Scientist: To hold on to a protein surface, a small binder has to bury greasy side chains without stranding charged ones away from water. How does that play out on this bacterial SIS domain-containing protein?

The target sequence is MADELTDKIVDLAKIITDVYRSGGKVLLMGNGGNGADAEHIAGELVGRVKNNVRPGLPAIAVTTNTSVLTAVGNDFGFEFLFHRQIDAFGKKGDVAIGFSSSGNSKNIIKAFELAKQKGIKTVSLTGGDGGVLAKTADININIPTYTHPRIQEAHLTVGHMVCEFVEEELYGKR

Our starting minibinder, 71 residues long, is SIEIDQAALKRLMKHKDPEIRAFAKKLYKDENAFTMKEIISYYANTDDKDFHDFLEQLIYVVLLRRLKEVQ

A model of the two together, with the target as the first chain:
């Protein structure tokens, strides 16, 4: 019945639900196509999945402010793109979600090191063998293929379903 | 719904691809035949649209059932 990956996906949904019940927020990050994944999931939480009468849920994709990205990249280095934003926006009780097809994105690894120091839970969505982020994040969801577009599709499917579970858990019953 | 789409499953049992037929027949005999890791692996690796769409719904069913078990 239960298996490890199913339990990890359910645990992700529970973590996000609990973060929102405690007044925290979700911080999402990723490079390239994984950045689009981060923005999509933020849109599901802030906007809606099915329920259009609920309040917006606080979620920030730290992939979208070009002034921040270029200033941080120029002044501190590309590996600090998300780390600097965890420093500025992250608070104890938040959750940081990183999409990394390889699991070895240096700017996510750096951001997650700081997130852990700040008491922010870390979640990685990875592919292939999961890389460093599969071993170091508090929760890892790994898609066991090396075909990057297929990894990204699976990440979105899991992410969308997690958002639907969170919405239903918080607002599905009166 | 929390139920596997039986019509789609029966169609896949007659699919031209023998791997898809074998998956469908095994699932029909036992709805718990596959782990989530296996289901997602099929989902991420298939080029067949009907199988891909079915696997997406199967992932949803499995997660919903597990969530209800823990509530």
């Amino acid at each position: 019945m239960a298996d490890e990956l199913t339990d990890k996906i359910v645990d992700l949904a529970k973590i996000i639900t609990d973060v929102y019940r405690s007044g925290g927020k979700v911080l999402l990050m990723g490079n390239g196509g994984n950045g689009a994944d981060a923005e999509h999931i933020a849109g599901e939480l802030v906007g809606r999945v099915k329920n259009n009468v609920r309040p917006g849920l606080p979620a920030i994709a730290v992939t979208t402010n070009t002034s921040v990205l270029t200033a941080v990249g120029n002044d501190f280095g590309f590996e600090f793109l998300f780390h600097r934003q965890i420093d500025a926006f992250g608070k104890k009780g938040d959750v940081a979600i990183g999409f990394s097809s390889s699991g070895n994105s240096k700017n996510i690894i750096k951001a997650f090191e700081l997130a852990k120091q700040k008491g922010i839970k870390t979640v990685s969505l990875t592919g292939g063998d999961g890389g460093v982020l599969a071993k170091t994040a508090d929760i890892n969801i790994n898609i066991p293929t090396y075909t990057h577009p297929r990894i990204q599709e699976a990440h979105l499917t899991v992410g969308h379903m997690v958002c639907e579970f969170v919405e239903e858990e918080l607002y599905g019953k009166r | 719904s929390i139920e596997i789409d039986q019509a789609a499953l029966k169609r896949l049992m007659k699919h031209k691809d023998p791997e898809i037929r074998a998956f469908a027949k095994k699932l029909y005999k036992d709805e718990n035949a596959f782990t989530m890791k296996e289901i997602i692996s099929y989902y991420a690796n298939t080029d067949d649209k009907d199988f891909h769409d079915f696997l997406e719904q199967l992932i949803y069913v499995v997660l919903l059932r597990r969530l209800k078990e823990v509530q």

Colleague: The structures and binding effects here are all computed; none of these binders has been made or tested. The starting design has no reliable placement on the target, so its contacts are unknown. Each swap changes the binder and is judged against the current lead, initially that starting sequence.

Scientist: Take A44->R, in helix 3. Is predicted binding stronger or weaker?

Colleague: Weaker. A long, charged side chain replaces a methyl group, but the binder's position remains uncertain, so I can't point to a clash.

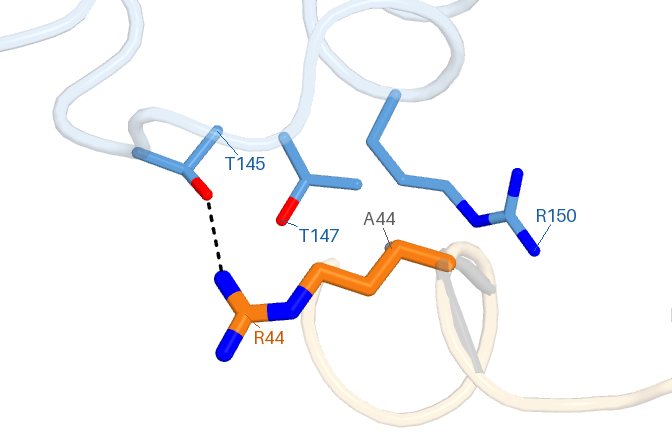
A44->R near target T145, T147 and R150, with the old binder laid onto the new pose, the old side chain gray, the new one orange and target residues blue. These views use one predicted model apiece and draw its polar contacts as dashes; only those that persist from model to model count as bonds in the text.

Scientist: Does R66->K, in helix 4, give a tighter or looser binder in the model?

Colleague: Looser, and still without a dependable pose. Both residues are positive, so arginine's reach or its broad hydrogen-bonding tip may matter.

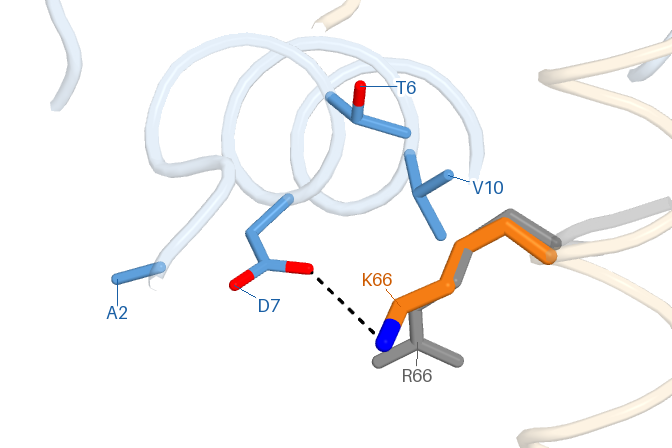
R66->K with target A2, T6, D7 and V10.

Scientist: Is predicted binding gained or reduced with N32->Y, in a loop?

Colleague: Reduced. The aromatic ring brings no settled placement, and there are no trustworthy contacts to explain the loss.

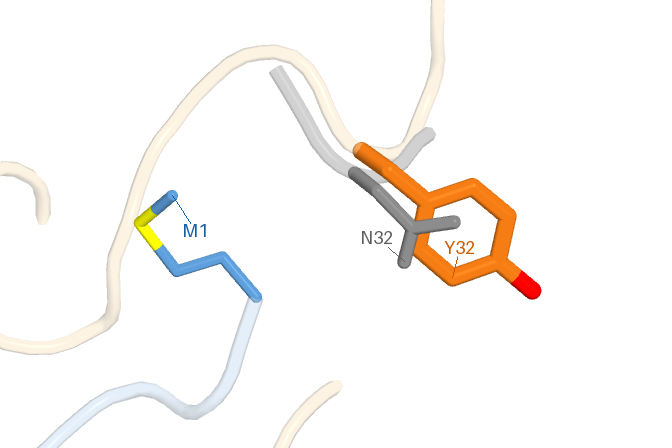
N32->Y with target M1.

Scientist: With A8->E in helix 1, would you expect a stronger or weaker binder?

Colleague: Neither; it is comparable, and the pose stays unresolved. The added charge seems tolerated, but we keep alanine.

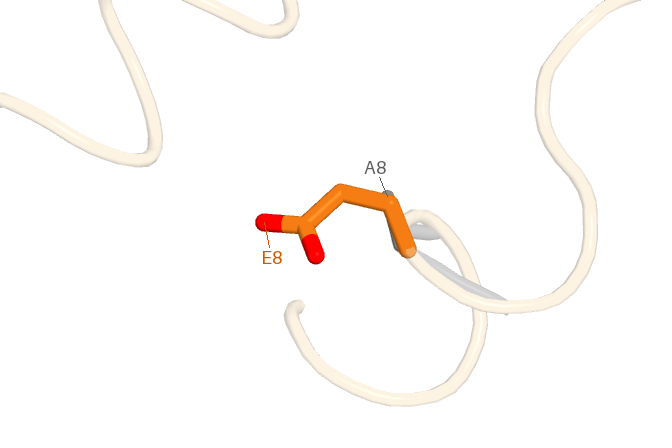
A8->E, with no target residue close enough to draw.

Scientist: Does S41->A, in helix 3, leave predicted binding unchanged?

Colleague: Essentially, yes. Alanine generally suits helices better than serine, but it doesn't settle the docking here and isn't kept.

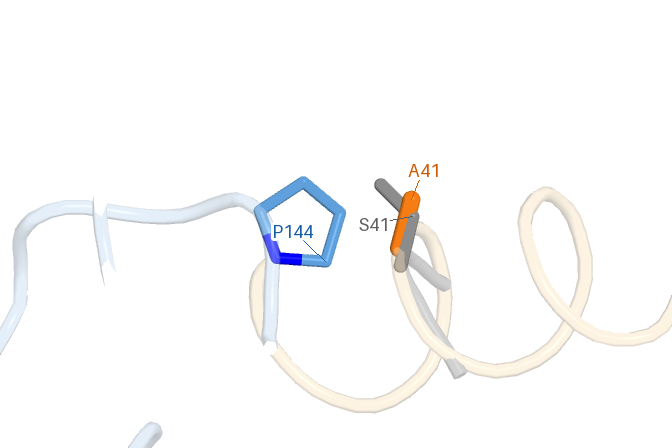
S41->A with target P144.

Scientist: Back at position 44, which word fits A44->M in the model: stronger or weaker?

Colleague: Weaker, again with no clear pose. Neutral methionine and charged arginine both fall short, so length could be the shared problem.

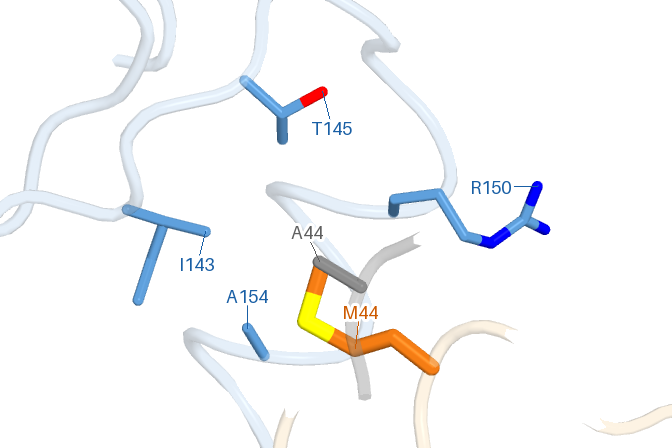
A44->M with target I143, T145, R150 and A154.

Scientist: Is L64->F, in helix 4, predicted to be tighter or looser?

Colleague: Neither; it about matches the current lead. The new ring does rest against target F165, but that aromatic contact brings no clear benefit, so leucine stays.

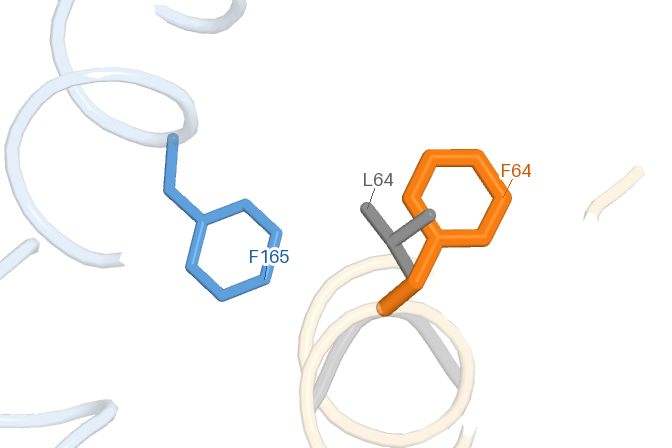
L64->F with target F165.

Scientist: One design combines K37->Q, S41->H and Y43->D in helix 3 with R66->N in helix 4. Is modelled binding gained or reduced?

Colleague: Reduced, with the placement still uncertain. It loses two positive charges and an aromatic ring while adding an acid, and I can't apportion the blame.

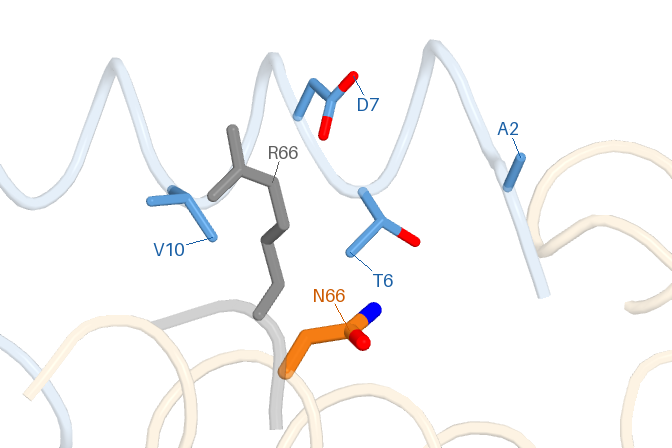
R66->N, one of the four swaps, with target A2, T6, D7 and V10.

Scientist: Would Y43->K alone make a stronger or weaker binder?

Colleague: Weaker, by prediction. No firm pose shows why, but both designs that trade this ring for a charge do worse, suggesting that the ring is useful.

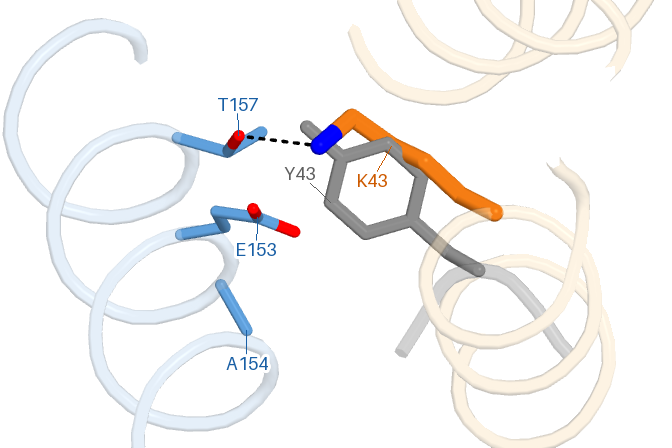
Y43->K with target E153, A154 and T157.

Scientist: Does M36->Q, in helix 3, leave things unchanged?

Colleague: No, predicted binding goes down. Glutamine is similar in size but polar, so this position may need a greasy side chain, though the docking is too uncertain to confirm it.

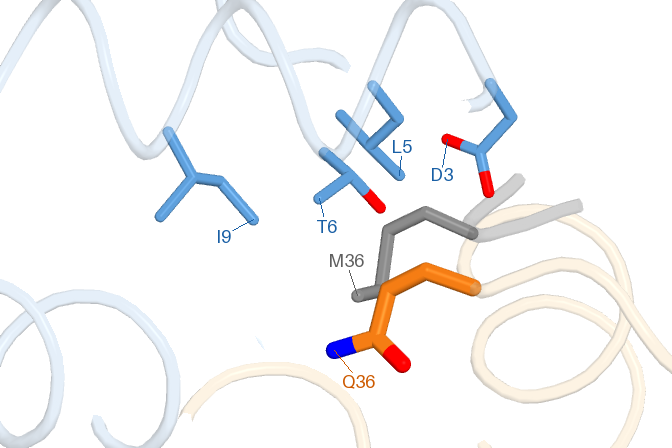
M36->Q with target D3, L5, T6 and I9.

Scientist: And its neighbor, K37->Y: stronger or weaker?

Colleague: The model says weaker. Without a credible pose, I can't separate the lost charge from the added bulk. The starting sequence remains the current lead.

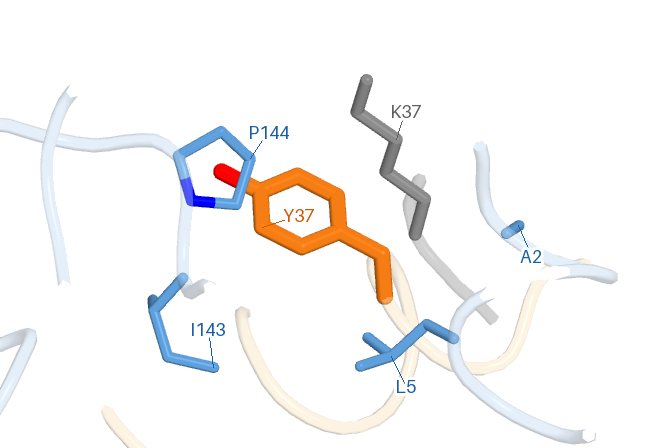
K37->Y with target A2, L5, I143 and P144.

Scientist: Is I40->M, also in helix 3, a tighter or looser binder?

Colleague: Far tighter in the prediction, and it becomes the current lead. The binder now has a defined placement, with its M40 against target I143. Isoleucine branches close to the backbone, whereas methionine is longer and more flexible, so it probably reaches this hydrophobic surface more easily.

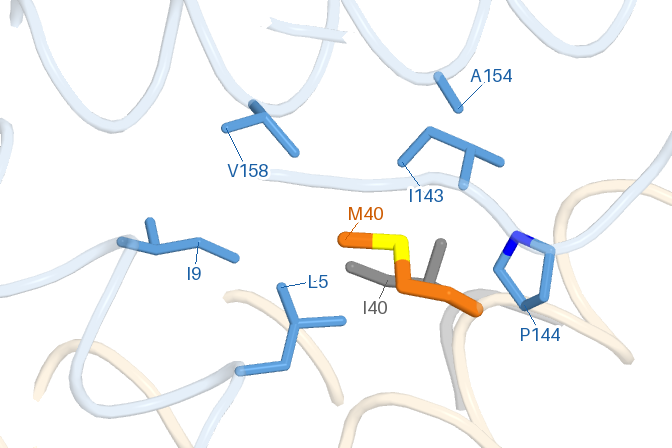
I40->M with target L5, I9, I143, P144, A154 and V158.

Scientist: Now take I2->M, Q6->M, A44->V and L67->Y together. Binder I2, in a loop, and Q6, in helix 1, have no lasting target contacts. A44 touches target T145, and L67, in helix 4, touches target F165. Is binding gained or reduced?

Colleague: Gained, the model says, and all four carry forward. V44 touches target I143 as well as T145. Y67 keeps target F165, adds V10 and hydrogen-bonds to E169, which suits a ring with a polar tip. Neither new methionine engages the target steadily. Binder L63 picks up target M161, while binder N45 and T46 lose hydrogen bonds to target T145 and R150, respectively. The extra packing may outweigh those losses, but no single swap can take the credit.

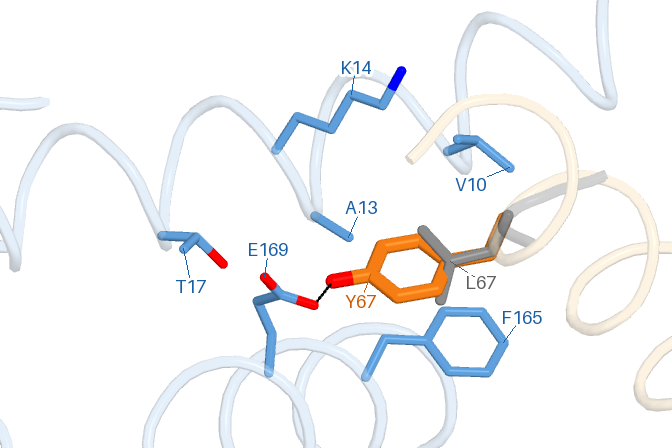
L67->Y, one of the four swaps, with target V10, A13, K14, T17, F165 and E169.

Scientist: Binder H52, in helix 4, makes no consistent contact with the target. Would H52->K be stronger or weaker?

Colleague: Stronger in the model, so it joins the current lead. Lysine makes no steady contact either, leaving the gain unexplained by the interface. An effect on the binder's own helix or overall charge is possible.

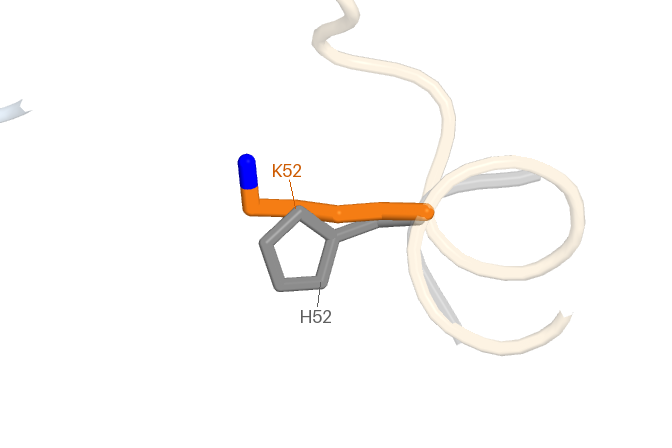
H52->K, with no target residue close enough to draw.

Scientist: In the current lead, R66 lies against target A2, T6 and V10 and forms a salt bridge with D7. Does R66->L leave binding unchanged?

Colleague: No, predicted binding drops sharply. Leucine touches target T6, D7 and V10, but loses A2 and cannot pair with the acid. New contacts from binder M36, K37 and I39 to target M1 and D3 don't compensate. Since lysine also did worse earlier, arginine's shape probably matters along with its charge.

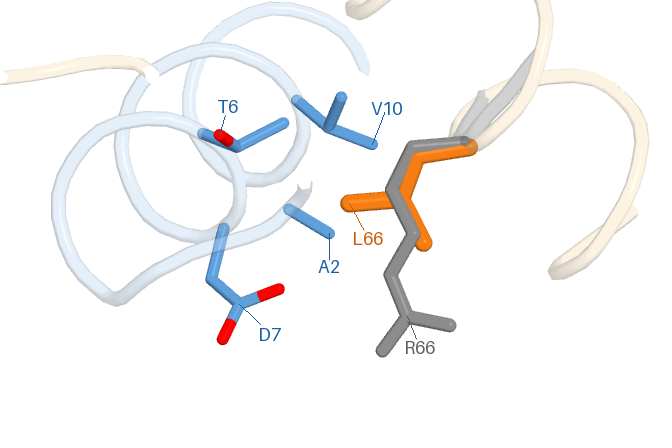
R66->L with target A2, T6, D7 and V10.

Scientist: Consider M36->L, V44->L, E56->H and L63->I together. M36 touches target L5 and T6, with a backbone hydrogen bond to D3. V44 now sits against target T145 and R150. In helix 4, E56 meets target T157, and L63 meets target T6, I9 and F165. Stronger or weaker?

Colleague: Weaker as modelled, so none is kept. L36 retains the old contacts and adds a backbone bond to target M1. L44 trades target T145 for A154, H56 trades target T157 for M161, and I63 loses target T6. Binder K37 and V62 gain contacts at the start of the target chain, but binder M40 comes away from target I143 and P144. Losing that packing is a plausible cause, though I can't tie it to one swap.

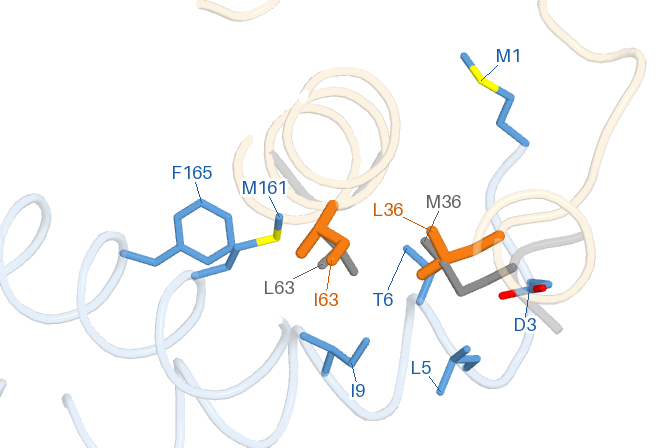
L63->I and M36->L with target M1, D3, L5, T6, I9, M161 and F165.

Scientist: What about I59->M, Y60->F, L63->M and R66->A, all in helix 4? I59 touches target M161. Y60 covers target M161, E164 and F165 and hydrogen-bonds to E164. L63 and R66 have the contacts just described. Tighter or looser?

Colleague: Much looser, by prediction. M59 keeps target M161, and M63 exchanges target T6 for M161 and V162. F60 loses the hydrogen bond and target F165, while A66 only grazes its neighbors and has no salt bridge. Binder T35, M36 and K37 gain contacts with target D3 or I9, but binder K37 and M40 leave target P144, and Y67 leaves target A13. Removing two polar anchors probably hurts, as the leucine swap at 66 suggests, though the four effects are entangled.

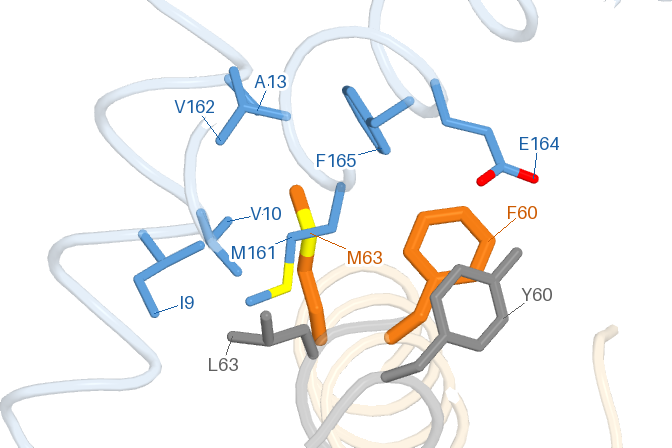
L63->M and Y60->F with target I9, V10, A13, M161, V162, E164 and F165.

Scientist: Binder T35, in the loop before helix 3, touches target D3. Is predicted binding gained or reduced with T35->Y?

Colleague: Neither; it is about the same. Tyrosine touches that same aspartate, so the larger ring apparently finds nothing more to grip. Threonine stays.

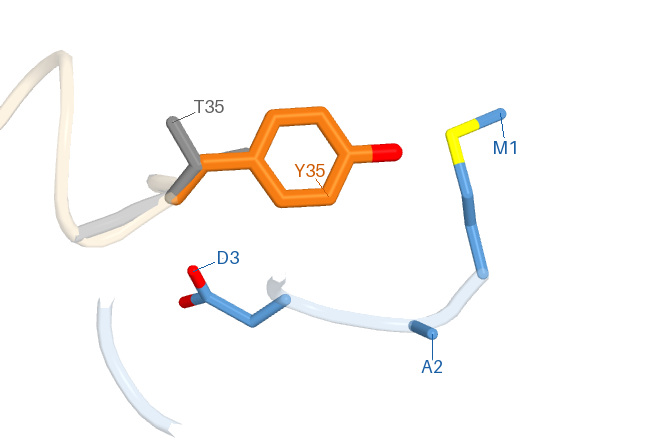
T35->Y with target M1, A2 and D3.

Scientist: Which design comes out best overall?

Colleague: The one carrying I2->M, Q6->M, I40->M, A44->V, H52->K and L67->Y. It is predicted to bind far better than the start, with a confidently modelled interface.

Its sequence is SMEIDMAALKRLMKHKDPEIRAFAKKLYKDENAFTMKEIMSYYVNTDDKDFKDFLEQLIYVVLLRRYKEVQ

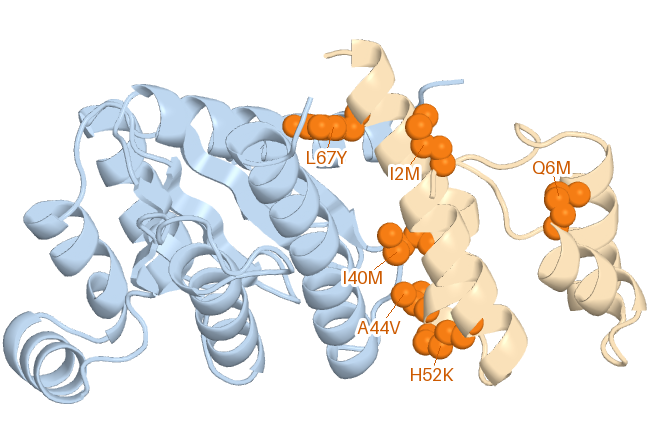
The whole final complex, with the target pale blue, the binder pale orange and side chains that differ from the start shown as orange spheres.

Scientist: So what does this target want from a binder?

Colleague: The predictions favor hydrophobic packing from helices 3 and 4, bordered by well-matched polar groups. On helix 3, the clearest preference is flexible methionine at 40, against target I143 and P144. They also favor methionine at 36 against target L5 and T6, lysine at 37 beside target P144, and tyrosine at 43, which covers target A154 and hydrogen-bonds to T157. Position 44 seems to suit a compact side chain.

On helix 4, aliphatic I59, L63 and L64 together cover target T6, I9, M161 and F165. Binder Y60 and Y67 combine ring packing with hydrogen bonds to target E164 and E169, though neither is tested alone. Arginine at 66 pairs with target D7, and lysine at 52 is favored without a steady contact.

The predictions argue against replacing that arginine, even with lysine, and against long side chains at 44, glutamine at 36, tyrosine at 32 or 37, or a charge in place of the ring at 43. Extra aromatic bulk at 35 or 64 brings no expected gain, and designs that add contacts at the start of the target chain while losing packing around M40 or the R66 salt bridge are predicted to bind less well.